Interviewer: An arginine juts from a helix of our target, a protein-tyrosine-phosphatase from Bacillales, at a site rich in acidic side chains.

The target sequence is: MADNKKTKVLFVCLGNICRSPMAEAVLRHKAEEQGLGGIVEAGSCGTGDWHLGHSPHEGTRRMLDAAGISCQGMISTLVSRQALEQADYIVCMDEKNEQDVRELLREWSIEPDGELLRFMELLPGQERAGVPDPYYTGDFEETFRLVNVGCDRLLSLIKNDQARLAGHARV

The starting minibinder is: HHLTQAERLEATYLSKHIGRLRRQIGRLQRRIARSRAIEASGRASAGEKAQAREDRLADQVKLERAQIILADTIRELEAIL

Predicted complex (target, then binder):
Amino acid sequence: MADNKKTKVLFVCLGNICRSPMAEAVLRHKAEEQGLGGIVEAGSCGTGDWHLGHSPHEGTRRMLDAAGISCQGMISTLVSRQALEQADYIVCMDEKNEQDVRELLREWSIEPDGELLRFMELLPGQERAGVPDPYYTGDFEETFRLVNVGCDRLLSLIKNDQARLAGHARV
Amino acid sequence: HHLTQAERLEATYLSKHIGRLRRQIGRLQRRIARSRAIEASGRASAGEKAQAREDRLADQVKLERAQIILADTIRELEAIL
């Protein structure tokens, strides 16, 4: 259908094996549970190339499995021009990820359609520079807790914007 | 004016969304202006003008959608404050 364009969300972290694939899987799962799989498309990528082609980290898989969330078929990919150009939301997991993406946007002369935000902006009562990287902290439970709540907020944002547009079409 | 903690956090969340929408609208307005300049240019080819027209029309749809969302989001924030 020509006007059935999905809202594209791109999560960005360093290696694309811990934080951003966790956020991708969580958002996709929540969207499907709410019947929004036809409206929301989640993806993720990394700013570094250490783990390209690898599946999510075991700690990430463990958290997702415990929550009944699939990450089957997900592999680490490097951030690309096309991904940045096509995203409606570019969601950087921390300040360094945001700095790296802004540098790429400048170097590649991209004026994105969508918005660039840090993930923790979705959680205004929890003032942190970024989502903790469990690759270094070892604490996948804390990272999952933050990701889970932030994805609820992002999905609500997308739903509310769709409802606002639908309400105007009926007037 | 006294807000609960929940109301303050929601107002902050909506304010950030409003800020992002305003930046998006600004980008779209600049892109539309650039496309209009190409369409009016004596130096642009017919193919370049046709592409600029398509880009402008797509951006105008995106702009209208963003403006609708912004207006309603502002109204929602005002209802909290």

How do we compare its variants?

Designer: Each is ranked against the parent, the best design so far. Structures and outcomes alike are computed, not measured. The binder meets the target with two helices and has 81 residues, so every higher residue number belongs to the target.

Interviewer: On the binder's first helix, R20 lies against target E115 and L117 and forms salt bridges with E115 and E121. What is the expected affinity change for R20->K?

Designer: A large decrease, with no reliable placement of the binder. Lysine keeps the charge, so arginine's reach and broad, hydrogen-bonding tip probably matter.

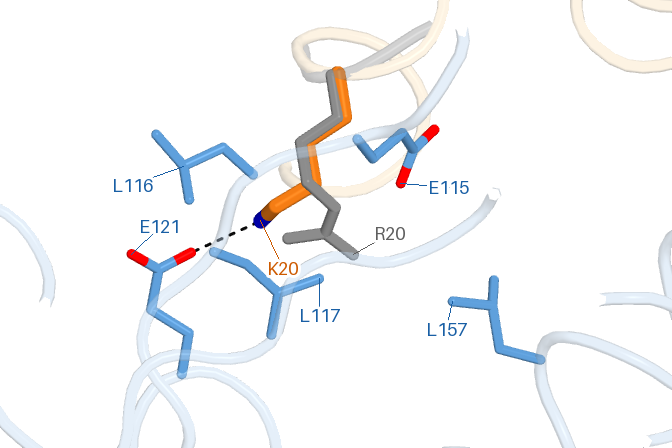
R20->K beside target E115, L117 and E121, with the old side chain gray, the new one orange and target residues blue. The close-ups each come from a single predicted structure, whose polar contacts are dashed; the text counts only contacts that most of the models share.

Interviewer: On the second helix, D72 rests against target R164. Does predicted binding get worse or better with D72->I?

Designer: Worse, and the binder's position is uncertain. Bulky, branched isoleucine may fit poorly beside that arginine.

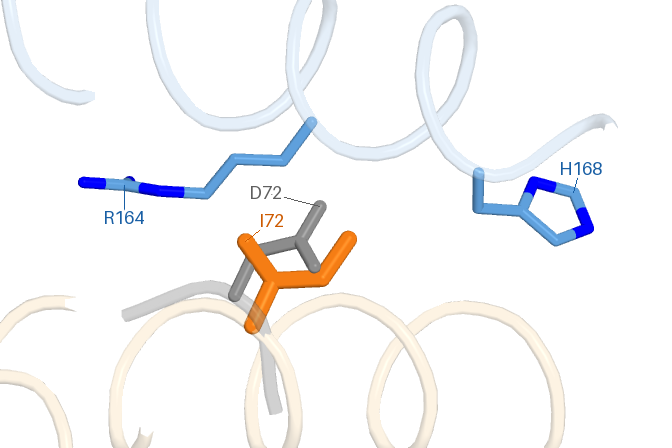
D72->I beside target R164 and H168.

Interviewer: R65, also on the second helix, leans on target L165. Would R65->L bind more weakly than the parent, or more strongly?

Designer: Far more weakly, the prediction says, and no trustworthy arrangement emerges. Arginine's length or charge may help, but its contact with L165 doesn't explain so large a loss.

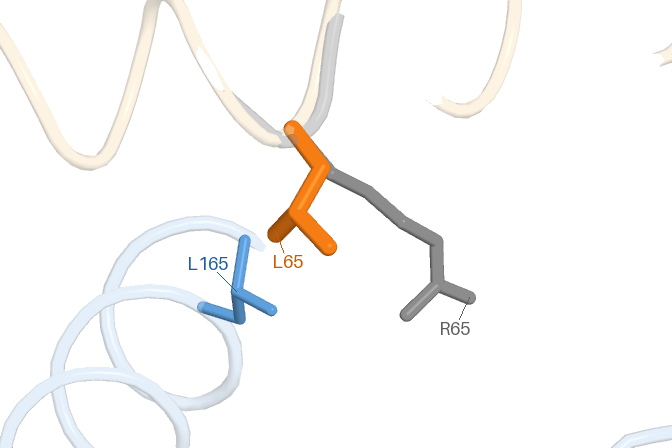
R65->L, laid onto the earlier design's pose, beside target L165.

Interviewer: Farther along that helix, E76 forms a salt bridge with target R164. Would E76->P bind less well?

Designer: Yes, less well in the model, with the complex poorly defined. Proline removes the charge and tends to disrupt helices, and either could be responsible.

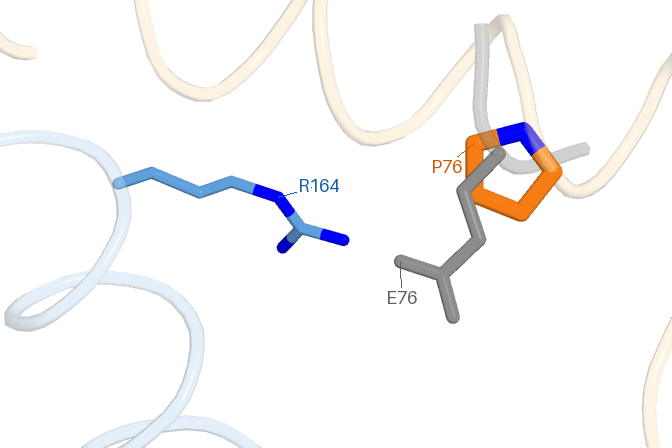
E76->P beside target R164.

Interviewer: K16, on the first helix, only grazes target E121. Compared with the parent, does K16->L improve binding?

Designer: Yes, predicted binding improves, and this design becomes the parent. Leucine settles against E121, plausibly because the carbon stem of a glutamate offers a nonpolar surface.

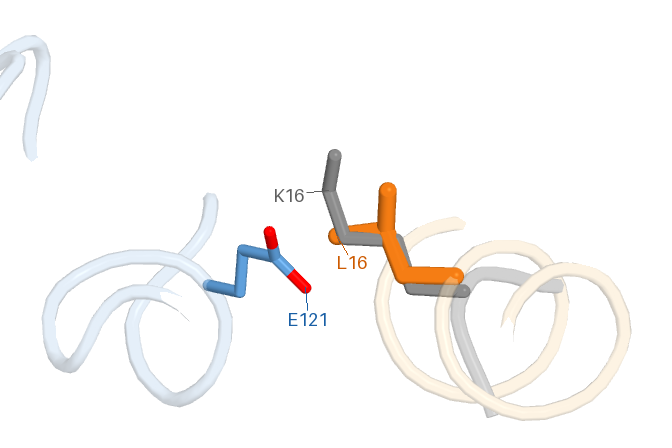
K16->L beside target E121.

Interviewer: On the same helix, R31 meets a target loop, touching E111, hydrogen-bonding to its backbone and forming a salt bridge with D113. Does R31->K improve recognition?

Designer: Yes, modelled recognition improves, and the swap is kept. Lysine makes the same contacts, while binder Q24 now nestles against D113. The shorter side chain might ease the fit, though the contacts reveal little.

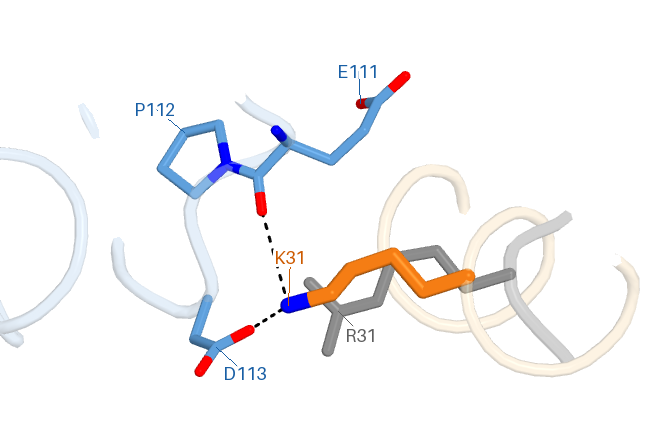
R31->K beside target E111, P112 and D113.

Interviewer: I69, on the second helix, sits against target D161 and L165. What affinity change is expected for I69->K?

Designer: None to speak of, so the parent stays. Lysine gains a salt bridge with D161 but leaves L165. Binder Y13 loses its contact with L157 and its hydrogen bond to the R153 backbone, and binder H17 loses its bond to D161. Gains and losses may cancel.

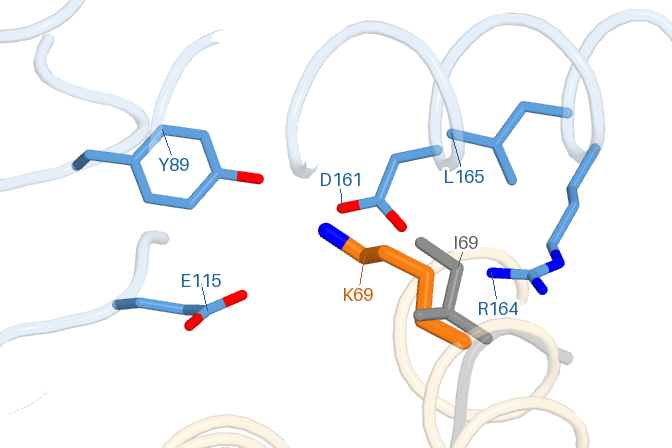
I69->K beside target D161, R164 and L165.

Interviewer: L21, on the first helix, just brushes target E115. Is binding worse or better with L21->N?

Designer: Worse, by the prediction. Asparagine brushes E115 too, but binder H17 loses a hydrogen bond to E115, and binder R27 its contact with E111. Leucine favors helices more than asparagine does, so it may steady those neighbors.

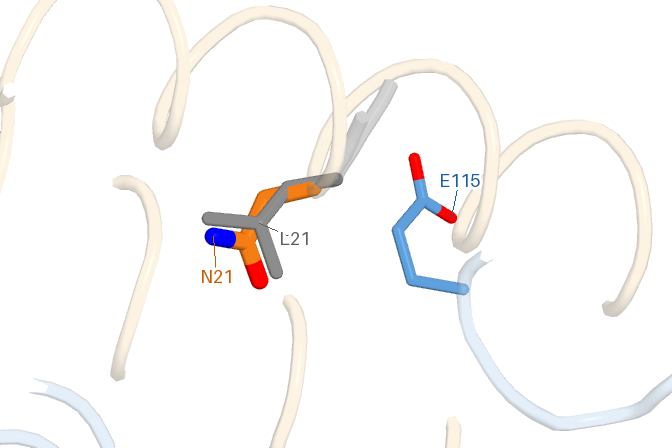
L21->N beside target E115.

Interviewer: Back at R20, which bridges target E115 and E121, would R20->Y bind more weakly or more strongly?

Designer: Much more weakly in the model, which finds no dependable binding mode. Tyrosine is large but uncharged, and this acidic patch apparently needs both arginine's charge and its shape.

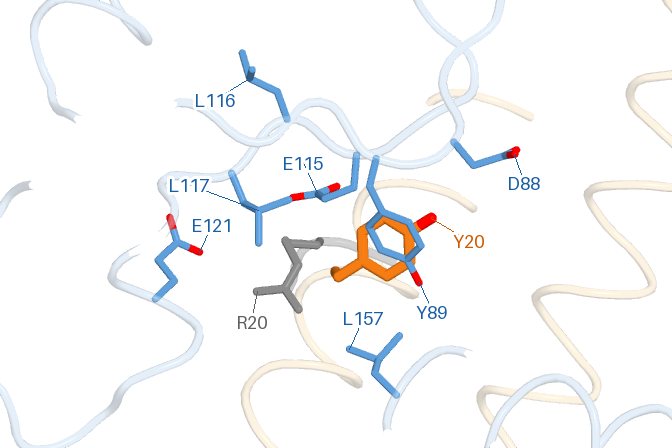
R20->Y beside target E115, L117 and E121.

Interviewer: D72 still rests against target R164. Would D72->A bind less well than the parent?

Designer: No, it is predicted to bind better, and it carries forward. Alanine keeps the contact with R164, so the acid seems dispensable. A small, helix-favoring residue probably fits where isoleucine is awkward.

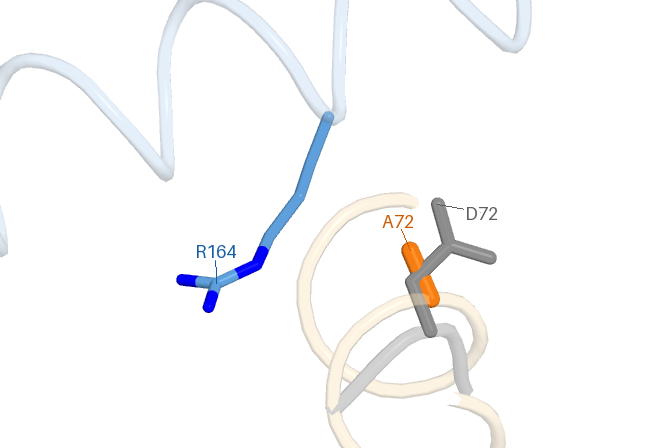
D72->A beside target R164.

Interviewer: R23, on the first helix, has no consistent contact with the target. Does the R23->E version bind better?

Designer: Yes, computed binding improves, giving a new parent. Glutamate forms a salt bridge with target R102. That attraction appears to outweigh the loss of hydrogen bonds from binder Y13 to the R153 backbone and from H17 to D161.

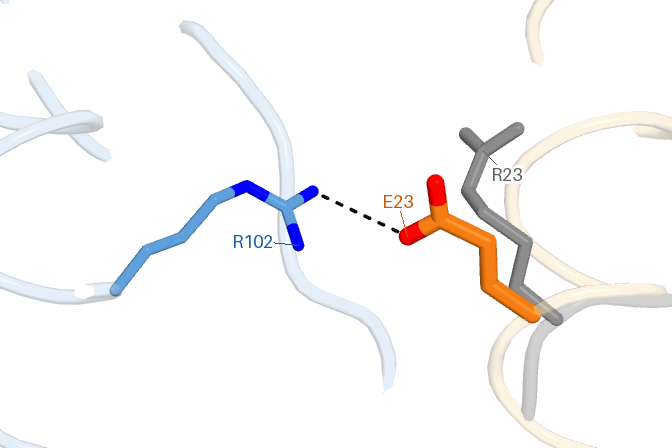
R23->E beside target R102.

Interviewer: In this parent, I69 still touches target D161 and L165. Does I69->K improve recognition here?

Designer: No, predicted recognition is unaffected, and isoleucine stays. Lysine touches both residues, and binder L21 now rests on E115. Lysine's long carbon chain may stand in for isoleucine.

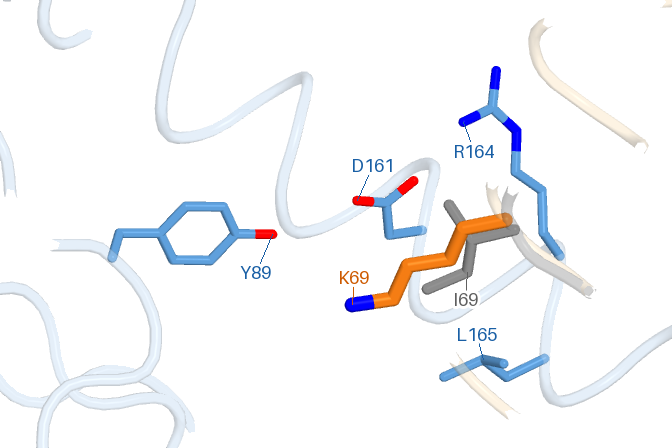
I69->K beside target D161 and L165.

Interviewer: L9, early in the first helix, lies against target G125. What affinity change is expected from L9->D together with I69->K, opposite D161 and L165?

Designer: Essentially none, so neither is kept. D9 only skims P124 and G125, K69 keeps both neighbors and adds a salt bridge to D161, and L21 settles on E115. The swaps could each be neutral or could offset one another.

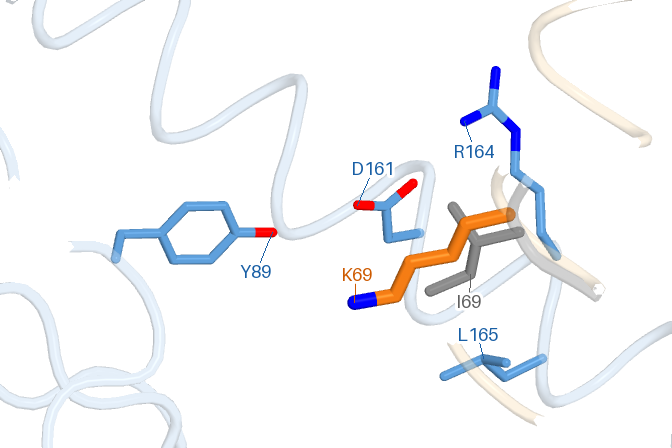
I69->K beside target D161, R164 and L165.

Interviewer: K31 holds target E111 and D113, and I69 meets D161 and L165. Is binding worse or better with K31->R plus I69->K?

Designer: Most likely neither, according to the model, and the parent stands. Both positions keep their contacts, and L21 rests on E115, while Q24 no longer nestles against D113. Lysine's earlier advantage at binder position 31 doesn't show here, so it may depend on context.

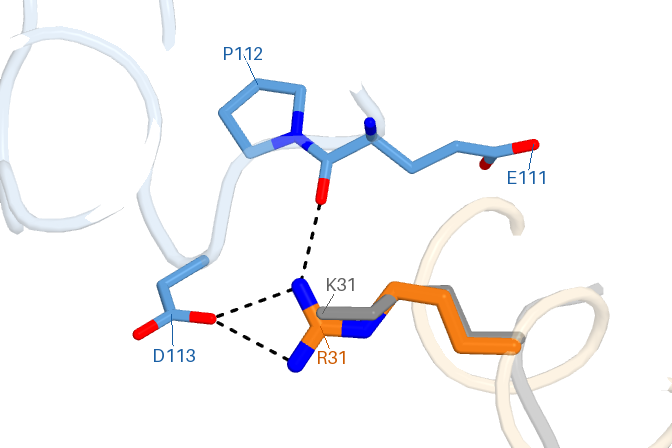
K31->R beside target E111, P112 and D113.

Interviewer: L28, on the first helix, scarcely reaches target D113, while T73, on the second, hydrogen-bonds to R164. Would L28->F with T73->V bind more weakly or more strongly?

Designer: More strongly, as predicted, and both carry forward. Phenylalanine presses against D113, where Q24 loses its close fit, and valine lies against R164. Added nonpolar contact may explain the gain, but neither swap can be credited alone.

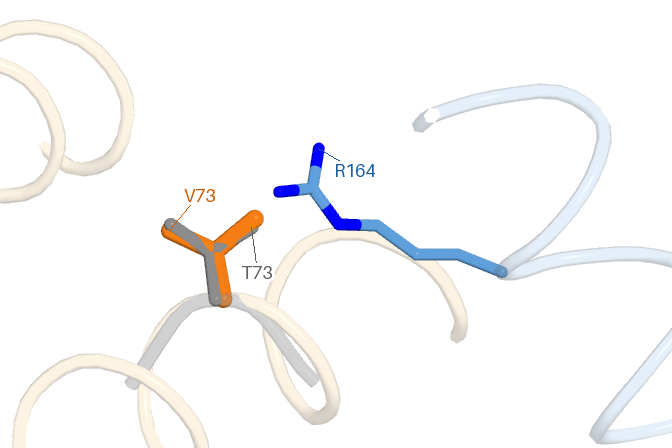
T73->V beside target R164.

Interviewer: With L9 against target G125, would L9->V bind less well than this parent?

Designer: No, it is expected to bind about as well, so leucine stays. Valine touches P124 and G125, and binder Y13 also reaches P124. This end of the interface seems tolerant, with little reward for extra contact.

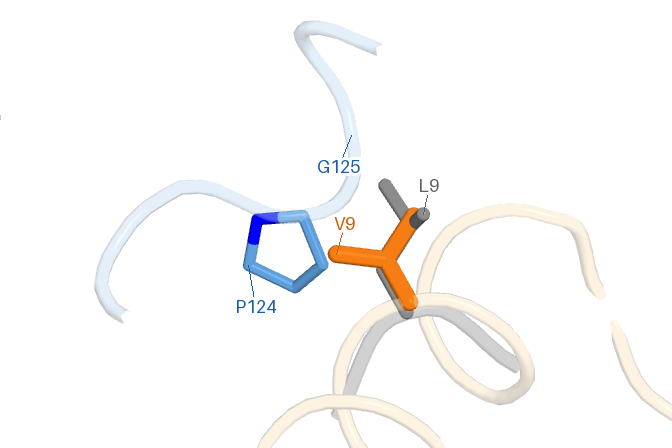
L9->V beside target P124 and G125.

Interviewer: Which design ranks best overall?

Designer: The one carrying K16->L, R23->E, L28->F, R31->K, D72->A and T73->V. Its predicted binding is far better than the starting design's, and its interface is modelled with confidence.

Its sequence is: HHLTQAERLEATYLSLHIGRLREQIGRFQRKIARSRAIEASGRASAGEKAQAREDRLADQVKLERAQIILAAVIRELEAIL

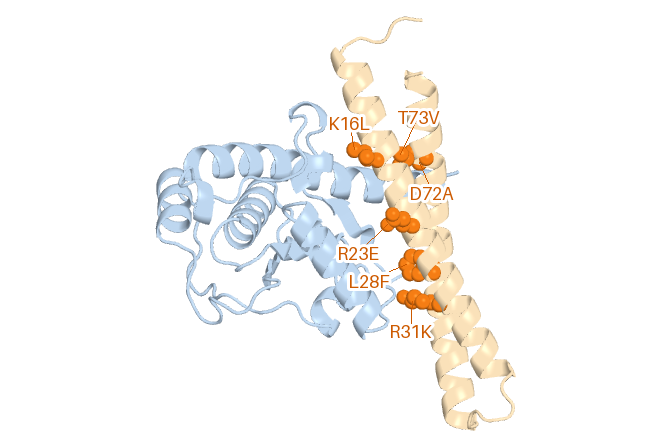
The whole final complex, with the target pale blue, the binder pale orange and side chains that differ from the start as orange spheres.

Interviewer: What does this target want from a binder?

Designer: The predictions most strongly favor keeping arginine at binder position 20, between target E115 and E121, and at 65, against L165. They also favor glutamates at 23 and 76, facing target R102 and R164. The target loop from E111 to G114 is met by polar and basic side chains, including binder Q24, R27, K31 and K62, although only position 31 among those is varied here.

Around these charges, the predictions favor nonpolar residues, even opposite charged ones: leucine at 16 and 21, small alanine at 72, and phenylalanine at 28 together with valine at 73. Positions 9 and 69 appear more forgiving.

They argue against lysine or tyrosine at 20, leucine at 65, isoleucine at 72, and the poor helix formers asparagine at 21 and proline at 76.